User: The target is a polymerase beta nucleotidyltransferase domain-containing protein from the Bacteroidota/Chlorobiota group.

Target sequence: MKIDEKNINRIKKLCKQYKVKTFSAFGSVTREDFKSDSDIDFVVDFEENDPFIYTDLYFQLKEKLEKLLKRQIDLIEERGIKNTYFRKELDNTKILIYGQQN

Starting nanobody, numbered sequentially: EVQLLESGGGEVQPGGSLRLSCAASGFVSDSILMSWYRQAPGKQREWVSTIGYNGRTYYAESVKGRFTISRDNAKNTLYLQMSSLRAEDTAVYYCATSQYDDGYGPGPRFLQYWGQGTLVTVKP

Here is the predicted structure of the unmutated complex.
């Protein structure tokens, strides 16, 4: 994982603040090929289901993460993943940062 | 069927301004989220700005204070007013949207409809 412990703890605080259910890193940030100009990939799931509230939580979290990490964030919503090939690759490579997934 | 048509791209000097438009048609829902994305040569597509279902606006840090997103609901048209343009703003700009439904969200994998893009070039 190419995110240091100090920033991991800050991410956990943001997740609590924005009522995140689960939050994981995936892609190059979890590997040795992570470059200084790479986007950071996360997958998120929220408890909230009201689209008006959910949209606000999503973008506030995204803005805060980009500010914290000083780079572009690709924030993927867990419940929007429909491609089974992508799902399998994601589940094989993701690293849980916050929450508990059954 | 939903169609999105961008316009307003062109060449501009650094510090200049442009206004992009995205004309939208064919929606069957009254709940619409609309976004601007951009893709520079050799780069991944990146989020620029969104106007959400409740009319709230959100901006990427790199454009905050320089770009303004707005929507004219009567014309079903999304706008991006760009000012203080820089060389790094050179990209193809896309509008994207989704119709609101339970279980769908605002992220790029939920954006069902994309325009063909309009090129913005900020001269060096």
């Amino acid at each position: 994982m190419k995110i240091d412990e100090k920033n991991i703890n800050r991410i956990k605080k943001l997740c609590k603040q924005y009522k995140v259910k689960t939050f994981s890193a995936f892609g190059s940030v979890t590997r040795e090929d992570f470059k200084s100009d790479s986007d950071i990939d996360f997958v998120v799931d929220f408890e909230e289901n009201d689209p008006f509230i959910y949209t606000d939580l999503y973008f506030q979290l995204k803005e805060k993460l980009e500010k914290l990490l000083k780079r572009q964030i690709d924030l993927i919503e867990e419940r929007g993943i429909k491609n089974t090939y992508f799902r399998k690759e994601l589940d094989n490579t993701k690293i849980l940062i916050y929450g508990q997934q059954n | 069927e939903v169609q999105l048509l961008e316009s307003g791209g062109g060449e501009v000097q650094p510090g200049g301004s442009l206004r992009l438009s995205c004309a939208a048609s064919g929606f069957v829902s009254d709940s619409i989220l609309m976004s601007w994305y951009r893709q520079a040569p050799g780069k991944q597509r990146e989020w620029v700005s969104t106007i959400g279902y409740n009319g709230r606006t959100y901006y990427a840090e790199s454009v905050k204070g320089r770009f303004t997103i707005s929507r004219d609901n009567a014309k079903n048209t999304l706008y991006l007013q760009m000012s203080s343009l820089r060389a790094e703003d050179t990209a193809v700009y896309y509008c994207a949207t989704s119709q609101y439904d339970d279980g769908y969200g605002p992220g790029p994998r939920f954006l069902q409809y994309w325009g063909q893009g309009t090129l913005v070039t900020v001269k060096p």

Reply: All structures and binding outcomes here are computed, not measured.

User: What do Tyr58→Phe in the binder's CDR2 and Gly107→Thr in CDR3 do?

Reply: Predicted binding is greatly reduced. Binder Tyr58 rests against target Phe59 and hydrogen-bonds to Asp56, while the Gly107 backbone bonds to target Glu77. Phenylalanine lacks the hydroxyl and threonine may crowd the loop, but the mutant cannot be placed reliably, so either could be responsible.

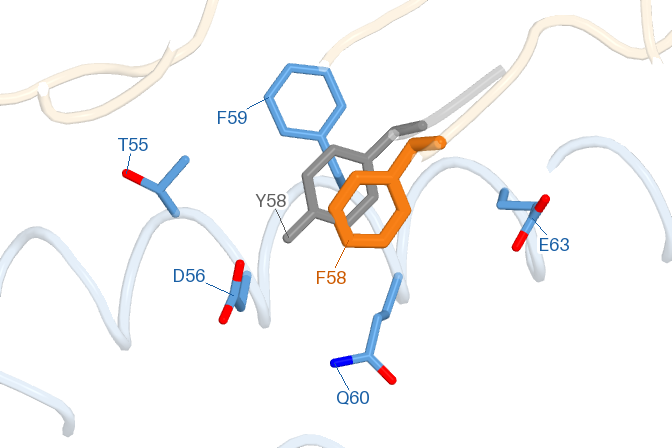
Tyr58→Phe near target Asp56 and Phe59, with the old side chain gray, the new orange and target residues blue. Only one of the repeated predictions is pictured each time, with dashes for its possible hydrogen bonds; the discussion ignores those that don't recur across predictions.

User: What about Arg56→Asn in CDR2 with Pro106→Met in CDR3?

Reply: Predicted binding is essentially unchanged. Asn56 replaces a salt bridge to target Asp56 with a hydrogen bond. Met106, like proline, touches target Tyr54, Thr55, Tyr58 and Phe59, and it adds a backbone bond to Glu77. Gains and losses may cancel, and neither mutation is kept.

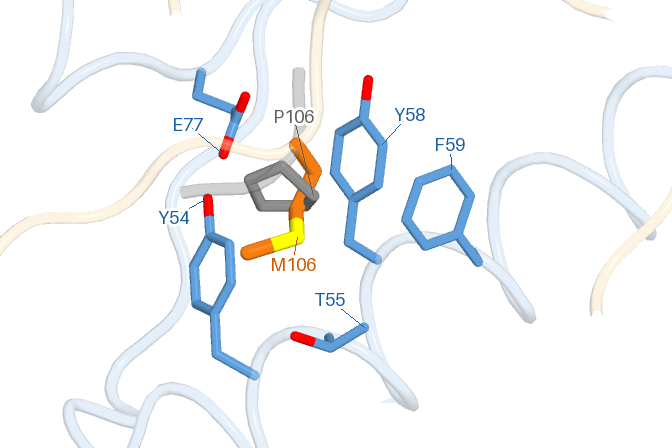
Pro106→Met among target Tyr54, Thr55, Tyr58, Phe59 and Glu77.

User: And Gly105→Pro with Arg109→Tyr, both in CDR3?

Reply: This mutant is predicted to bind far worse. Gly105 only grazes the target, while Arg109 lies against target Ile76 and Phe86. The new contacts are uncertain, though proline may restrict the loop or tyrosine may fit poorly.

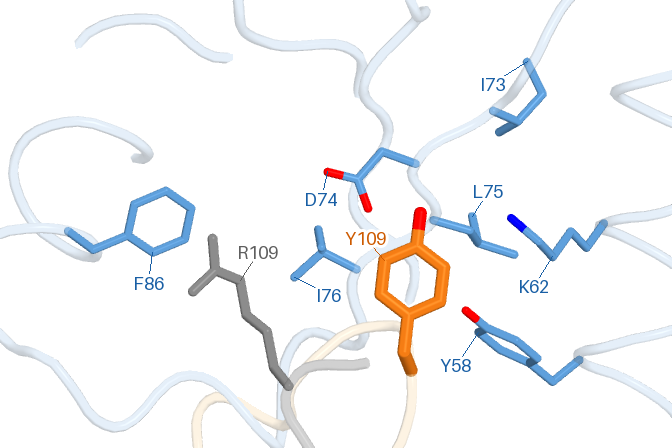
Arg109→Tyr overlaid on the earlier pose, near target Asp74, Ile76 and Phe86.

User: How does Tyr58→Arg with Pro106→Leu fare?

Reply: Predicted binding is much weaker, and no dependable arrangement emerges. Both original residues touch target Phe59, and trading an aromatic ring for a charge beside that nonpolar side chain could be costly.

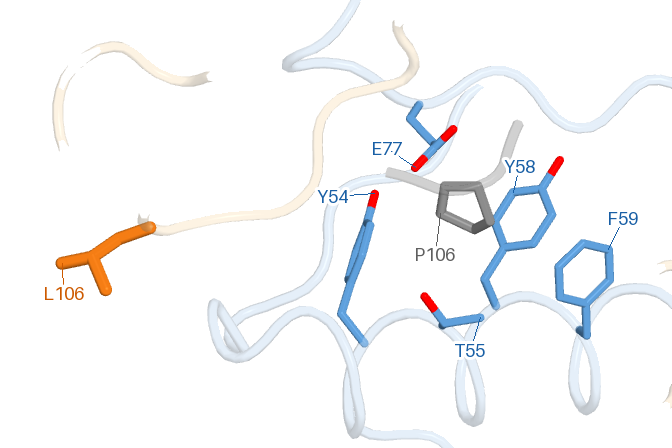
Pro106→Leu overlaid on the earlier pose, near target Tyr58 and Phe59.

User: What happens with Tyr100→Ser and Pro108→Arg in CDR3?

Reply: Predicted binding stays about the same. Ser100 loses tyrosine's contact with target Pro51, while Arg108 forms a salt bridge with target Asp74, which proline hardly reaches. The binder also shifts, so this may be more than a simple trade. Neither mutation is kept.

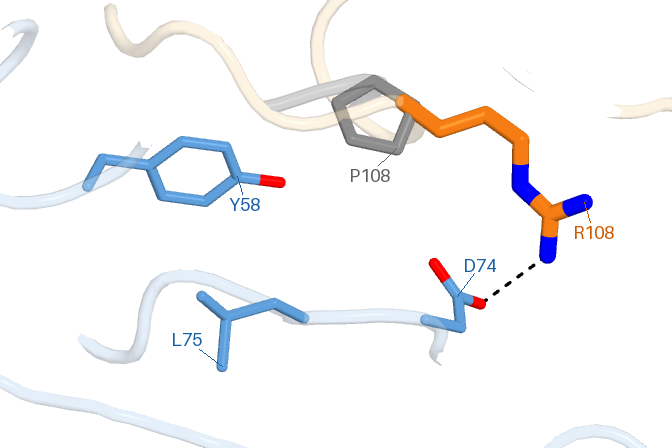
Pro108→Arg beside target Tyr58, Asp74 and Leu75.

User: And Tyr58→His with Pro106→Arg?

Reply: Predicted binding is sharply reduced, and the binder's placement is unclear. Histidine may be too short to reach target Asp56, and arginine brings charge to the largely aromatic patch that proline covers.

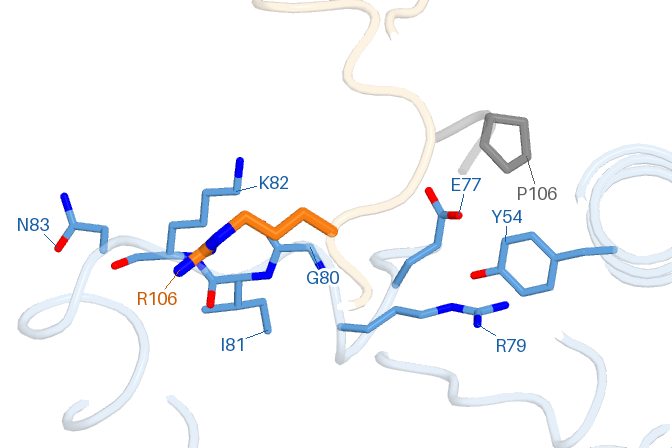
Pro106→Arg overlaid on the earlier pose, near target Tyr54, Glu77 and Lys82.

User: What about Arg56→Tyr with Tyr58→Gly?

Reply: The pair is predicted to bind much worse. No trustworthy structure results, but the mutations remove both side chains that bond to target Asp56, along with a ring against Phe59, which plausibly explains the loss.

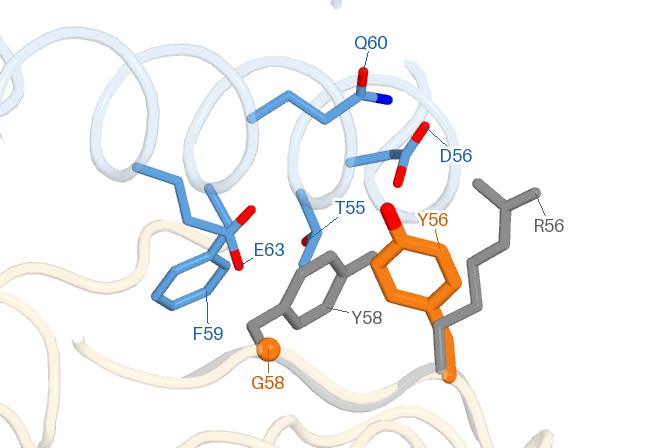
Arg56→Tyr and Tyr58→Gly overlaid on the earlier pose, near target Asp56 and Phe59.

User: What comes of Leu33→Ala in CDR1 with Gly107→Arg?

Reply: Predicted binding is weaker. Leu33 only brushes target Thr55 and Phe59, whereas Gly107 bonds to target Glu77. Arginine may be too bulky there, although the new geometry is unresolved.

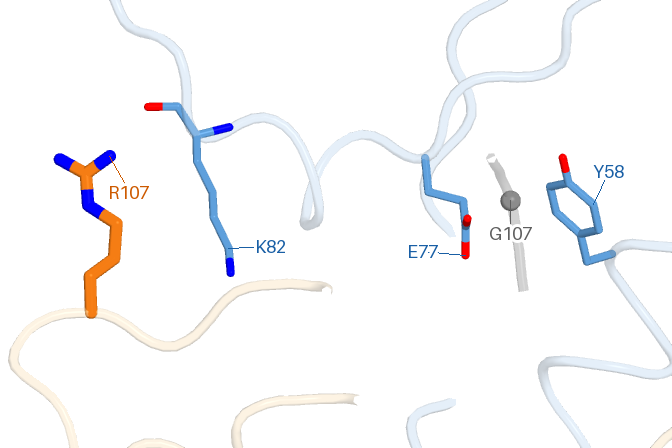
Gly107→Arg overlaid on the earlier pose, near target Tyr58, Glu77 and Lys82.

User: And Tyr53→Gly in CDR2 with Pro106→Tyr?

Reply: Predicted binding is reduced, so the starting sequence remains the working design. Glycine removes the ring lying against target Pro51 and Phe52, and tyrosine may overfill proline's site. Without a reliable placement, both explanations are tentative.

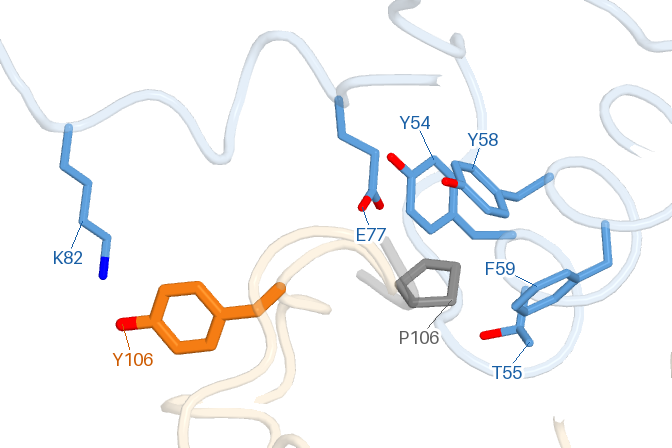
Pro106→Tyr overlaid on the earlier pose, near target Tyr54, Tyr58 and Phe59.

User: What do Pro106→Leu and Gly107→Ser do?

Reply: Predicted binding is improved, and this becomes the working design. Leu106 keeps proline's contacts and adds a backbone hydrogen bond to target Glu77, perhaps because it has the amide hydrogen that proline lacks. Ser107 retains the backbone bond to target Glu77, adds another to target Tyr58, hydrogen-bonds to Asp74 and touches Ile76. Neither mutation can be credited alone, but leucine's earlier loss alongside Tyr58→Arg now seems to depend on its partner.

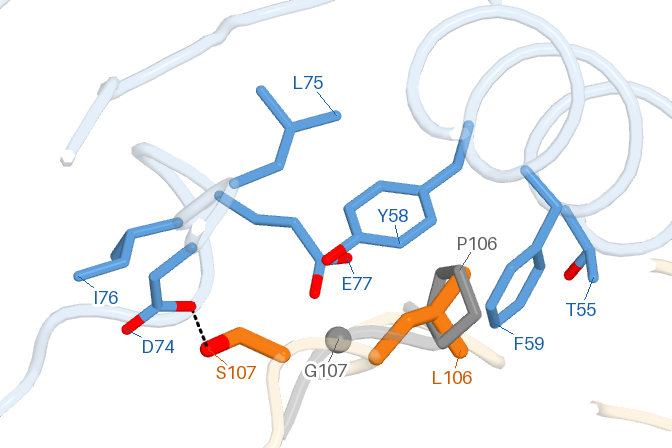
Pro106→Leu and Gly107→Ser with target Tyr58, Asp74, Ile76 and Glu77.

User: How about Thr50→Val and Gly52→Leu in CDR2, with Gly103→Leu in CDR3?

Reply: This mutant is predicted to bind better, and all three mutations carry forward. Val50, like threonine, touches target Phe59. Leu52 reaches target Thr55, Asp56 and Phe59, where glycine makes no lasting contact, and Leu103 settles against target Pro51. Burying more nonpolar surface may outweigh the hydrogen bonds lost at binder Tyr104 and Gly105.

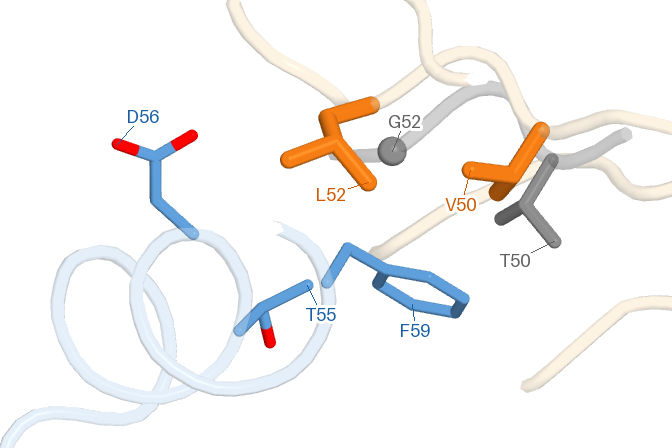
Gly52→Leu and Thr50→Val beside target Thr55, Asp56 and Phe59.

User: And Ser107→Ile with Phe110→Asp in CDR3?

Reply: Predicted binding is far weaker, with no credible docking arrangement. Isoleucine may disrupt serine's close backbone approach to target Tyr58 and Glu77. Aspartate replaces a ring touching target Ile76, Glu77, Gly80 and Ile81 with a charge that Glu77 could repel.

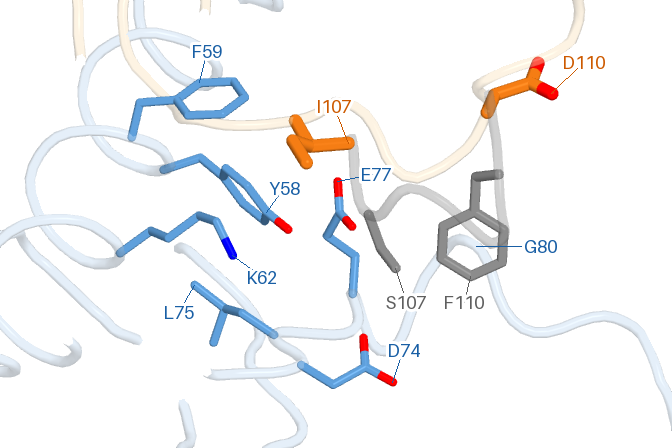
Ser107→Ile and Phe110→Asp overlaid on the earlier pose, near target Tyr58, Asp74 and Glu77.

User: What happens with Tyr100→Trp and Gly105→Arg?

Reply: Predicted binding is stronger, and both join the working design. Trp100 covers target Pro51 and Phe52, as tyrosine does. Unlike glycine, Arg105 bonds through its backbone to target Glu77, hydrogen-bonds to the Gly80 backbone and lies against Lys82 despite their like charges. These additions may offset the loss of Ser107's bond to target Glu77, though tryptophan could also contribute.

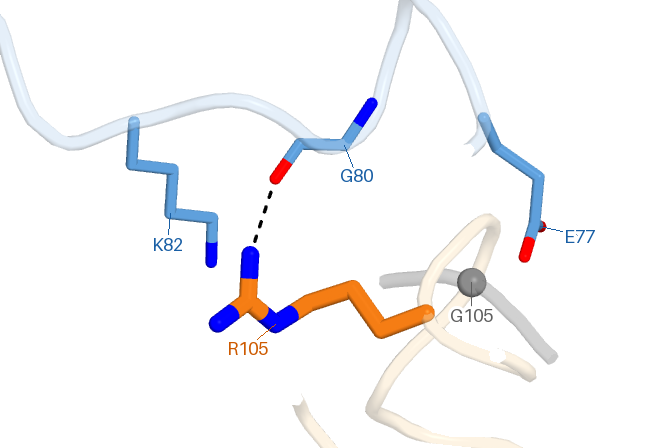
Gly105→Arg with target Glu77, Gly80 and Lys82.

User: What about Ile32→Val in CDR1 with Arg109→His?

Reply: The mutant is predicted to bind worse. The shorter Val32 loses contact with target Thr55. In the working design, Arg109 forms salt bridges with target Asp41 and Asp74 and touches Phe26 and Ile76. Histidine keeps Ile76 and hydrogen-bonds to Asp74, but the missing charge pairing probably matters.

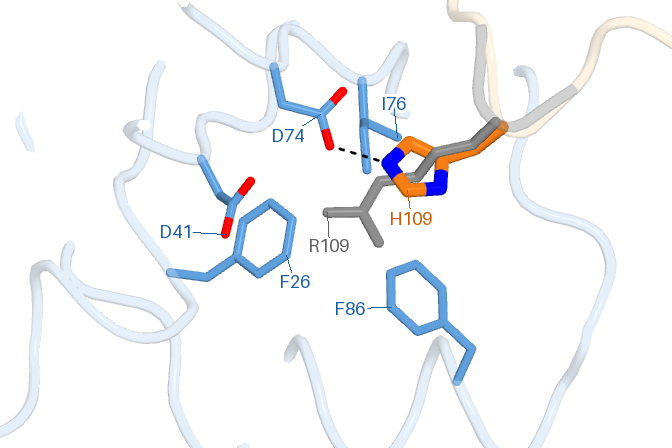
Arg109→His among target Phe26, Asp41, Asp74 and Ile76.

User: And Arg105→Val with Pro108→Arg?

Reply: Predicted binding is reduced. Val105 keeps the backbone bond to target Glu77 but gives up Gly80 and Lys82. Arg108 gains salt bridges with target Asp39 and Asp74, yet binder Ser107 and Arg109 each lose some contact with Asp74, suggesting competition for it.

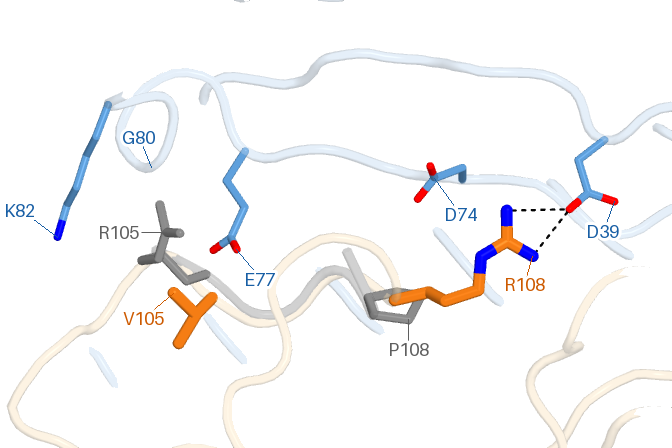
Arg105→Val and Pro108→Arg with target Asp39, Asp74, Glu77 and Gly80.

User: How does Val50→Thr with Arg105→Val fare?

Reply: Predicted binding is weaker. Thr50 still touches target Phe59, whereas Val105 merely skims target Glu77 and Gly80. Arginine's lost hydrogen bonds are a likely cause, though a more polar residue at 50 may also cost something.

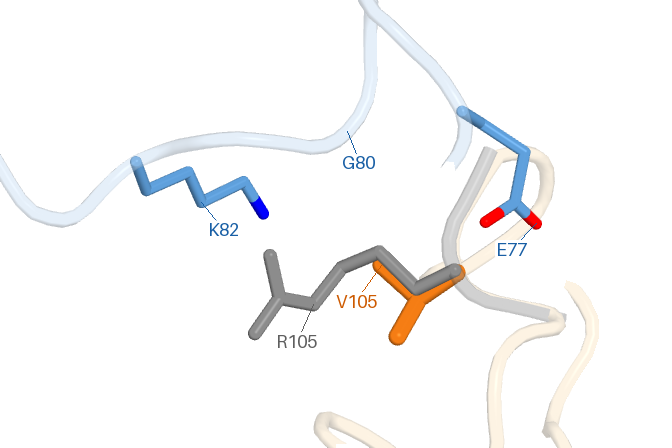
Arg105→Val near target Glu77, Gly80 and Lys82.

User: What about Arg105→Val, Pro108→Arg and Arg109→His together?

Reply: They are predicted to bind worse than the working design. Val105 loses arginine's hydrogen bonds, and His109 forfeits the salt bridges to target Asp41 and Asp74. Arg108 pairs with Asp74, apparently without making up the difference.

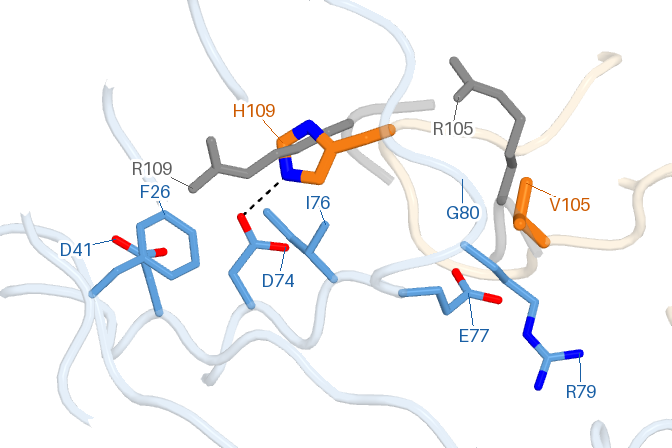
Arg109→His and Arg105→Val with target Asp41, Asp74, Glu77 and Gly80.

User: And just Arg105→Val with Arg109→His?

Reply: Predicted binding is greatly reduced. Val105 touches target Glu77 and Arg79 without hydrogen bonding, and His109 again lacks the salt bridges. This differs from the previous mutant only at 108, suggesting that arginine there partly compensates when Arg109 is absent.

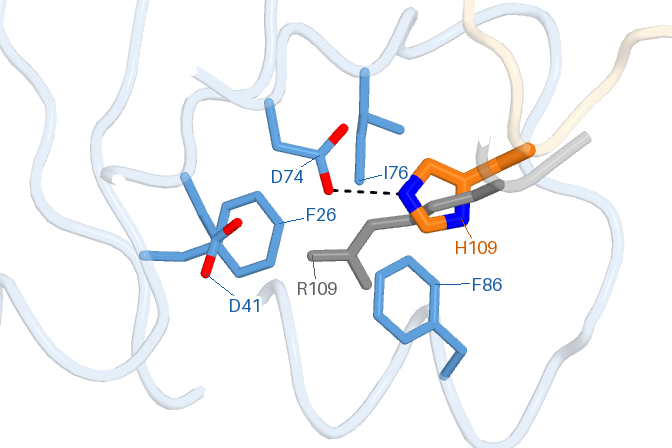
Arg109→His near target Phe26, Asp41, Asp74 and Ile76.

User: Which design is best overall?

Reply: It carries Thr50→Val, Gly52→Leu, Tyr100→Trp, Gly103→Leu, Gly105→Arg, Pro106→Leu and Gly107→Ser, and is predicted to bind far better than the start, with a confidently modelled interface.

Its sequence: EVQLLESGGGEVQPGGSLRLSCAASGFVSDSILMSWYRQAPGKQREWVSVILYNGRTYYAESVKGRFTISRDNAKNTLYLQMSSLRAEDTAVYYCATSQWDDLYRLSPRFLQYWGQGTLVTVKP

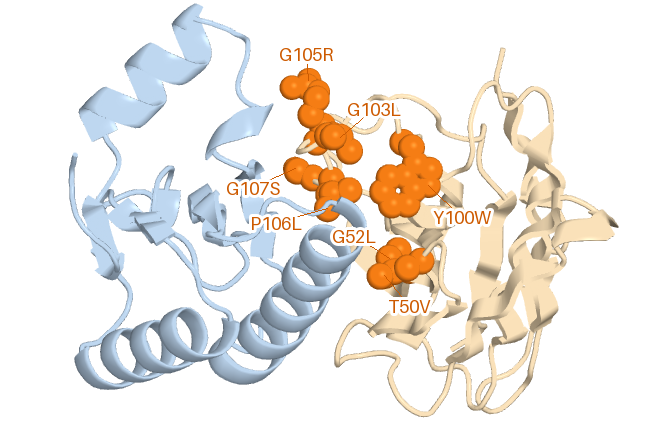
The final complex, with the target pale blue, the binder pale orange and mutated side chains as orange spheres.

User: What does this target want from a binder?

Reply: The predictions favor nonpolar cover for target Phe59, supplied by binder Leu33, Trp47, Val50, Leu52 and Tyr58. Beside that patch, binder Arg56 and Tyr58 bond to target Asp56, and binder Lys64 pairs with target Glu63. Large hydrophobic residues at binder positions 53, 100 and 103 cover target Pro51 and Phe52.

Further along CDR3, they favor Arg105 and Leu106 with backbone bonds to target Glu77, a small polar Ser107 beside target Asp74, a positive Arg109 between target Asp41 and Asp74, and Phe110 against target Ile76.

They disfavor replacing binder Tyr58, arginine or tyrosine at 106, branched or bulky residues at 107, aspartate at 110, and giving up Arg105 or Arg109. Because the mutations come in combinations, these single-position preferences remain inferences.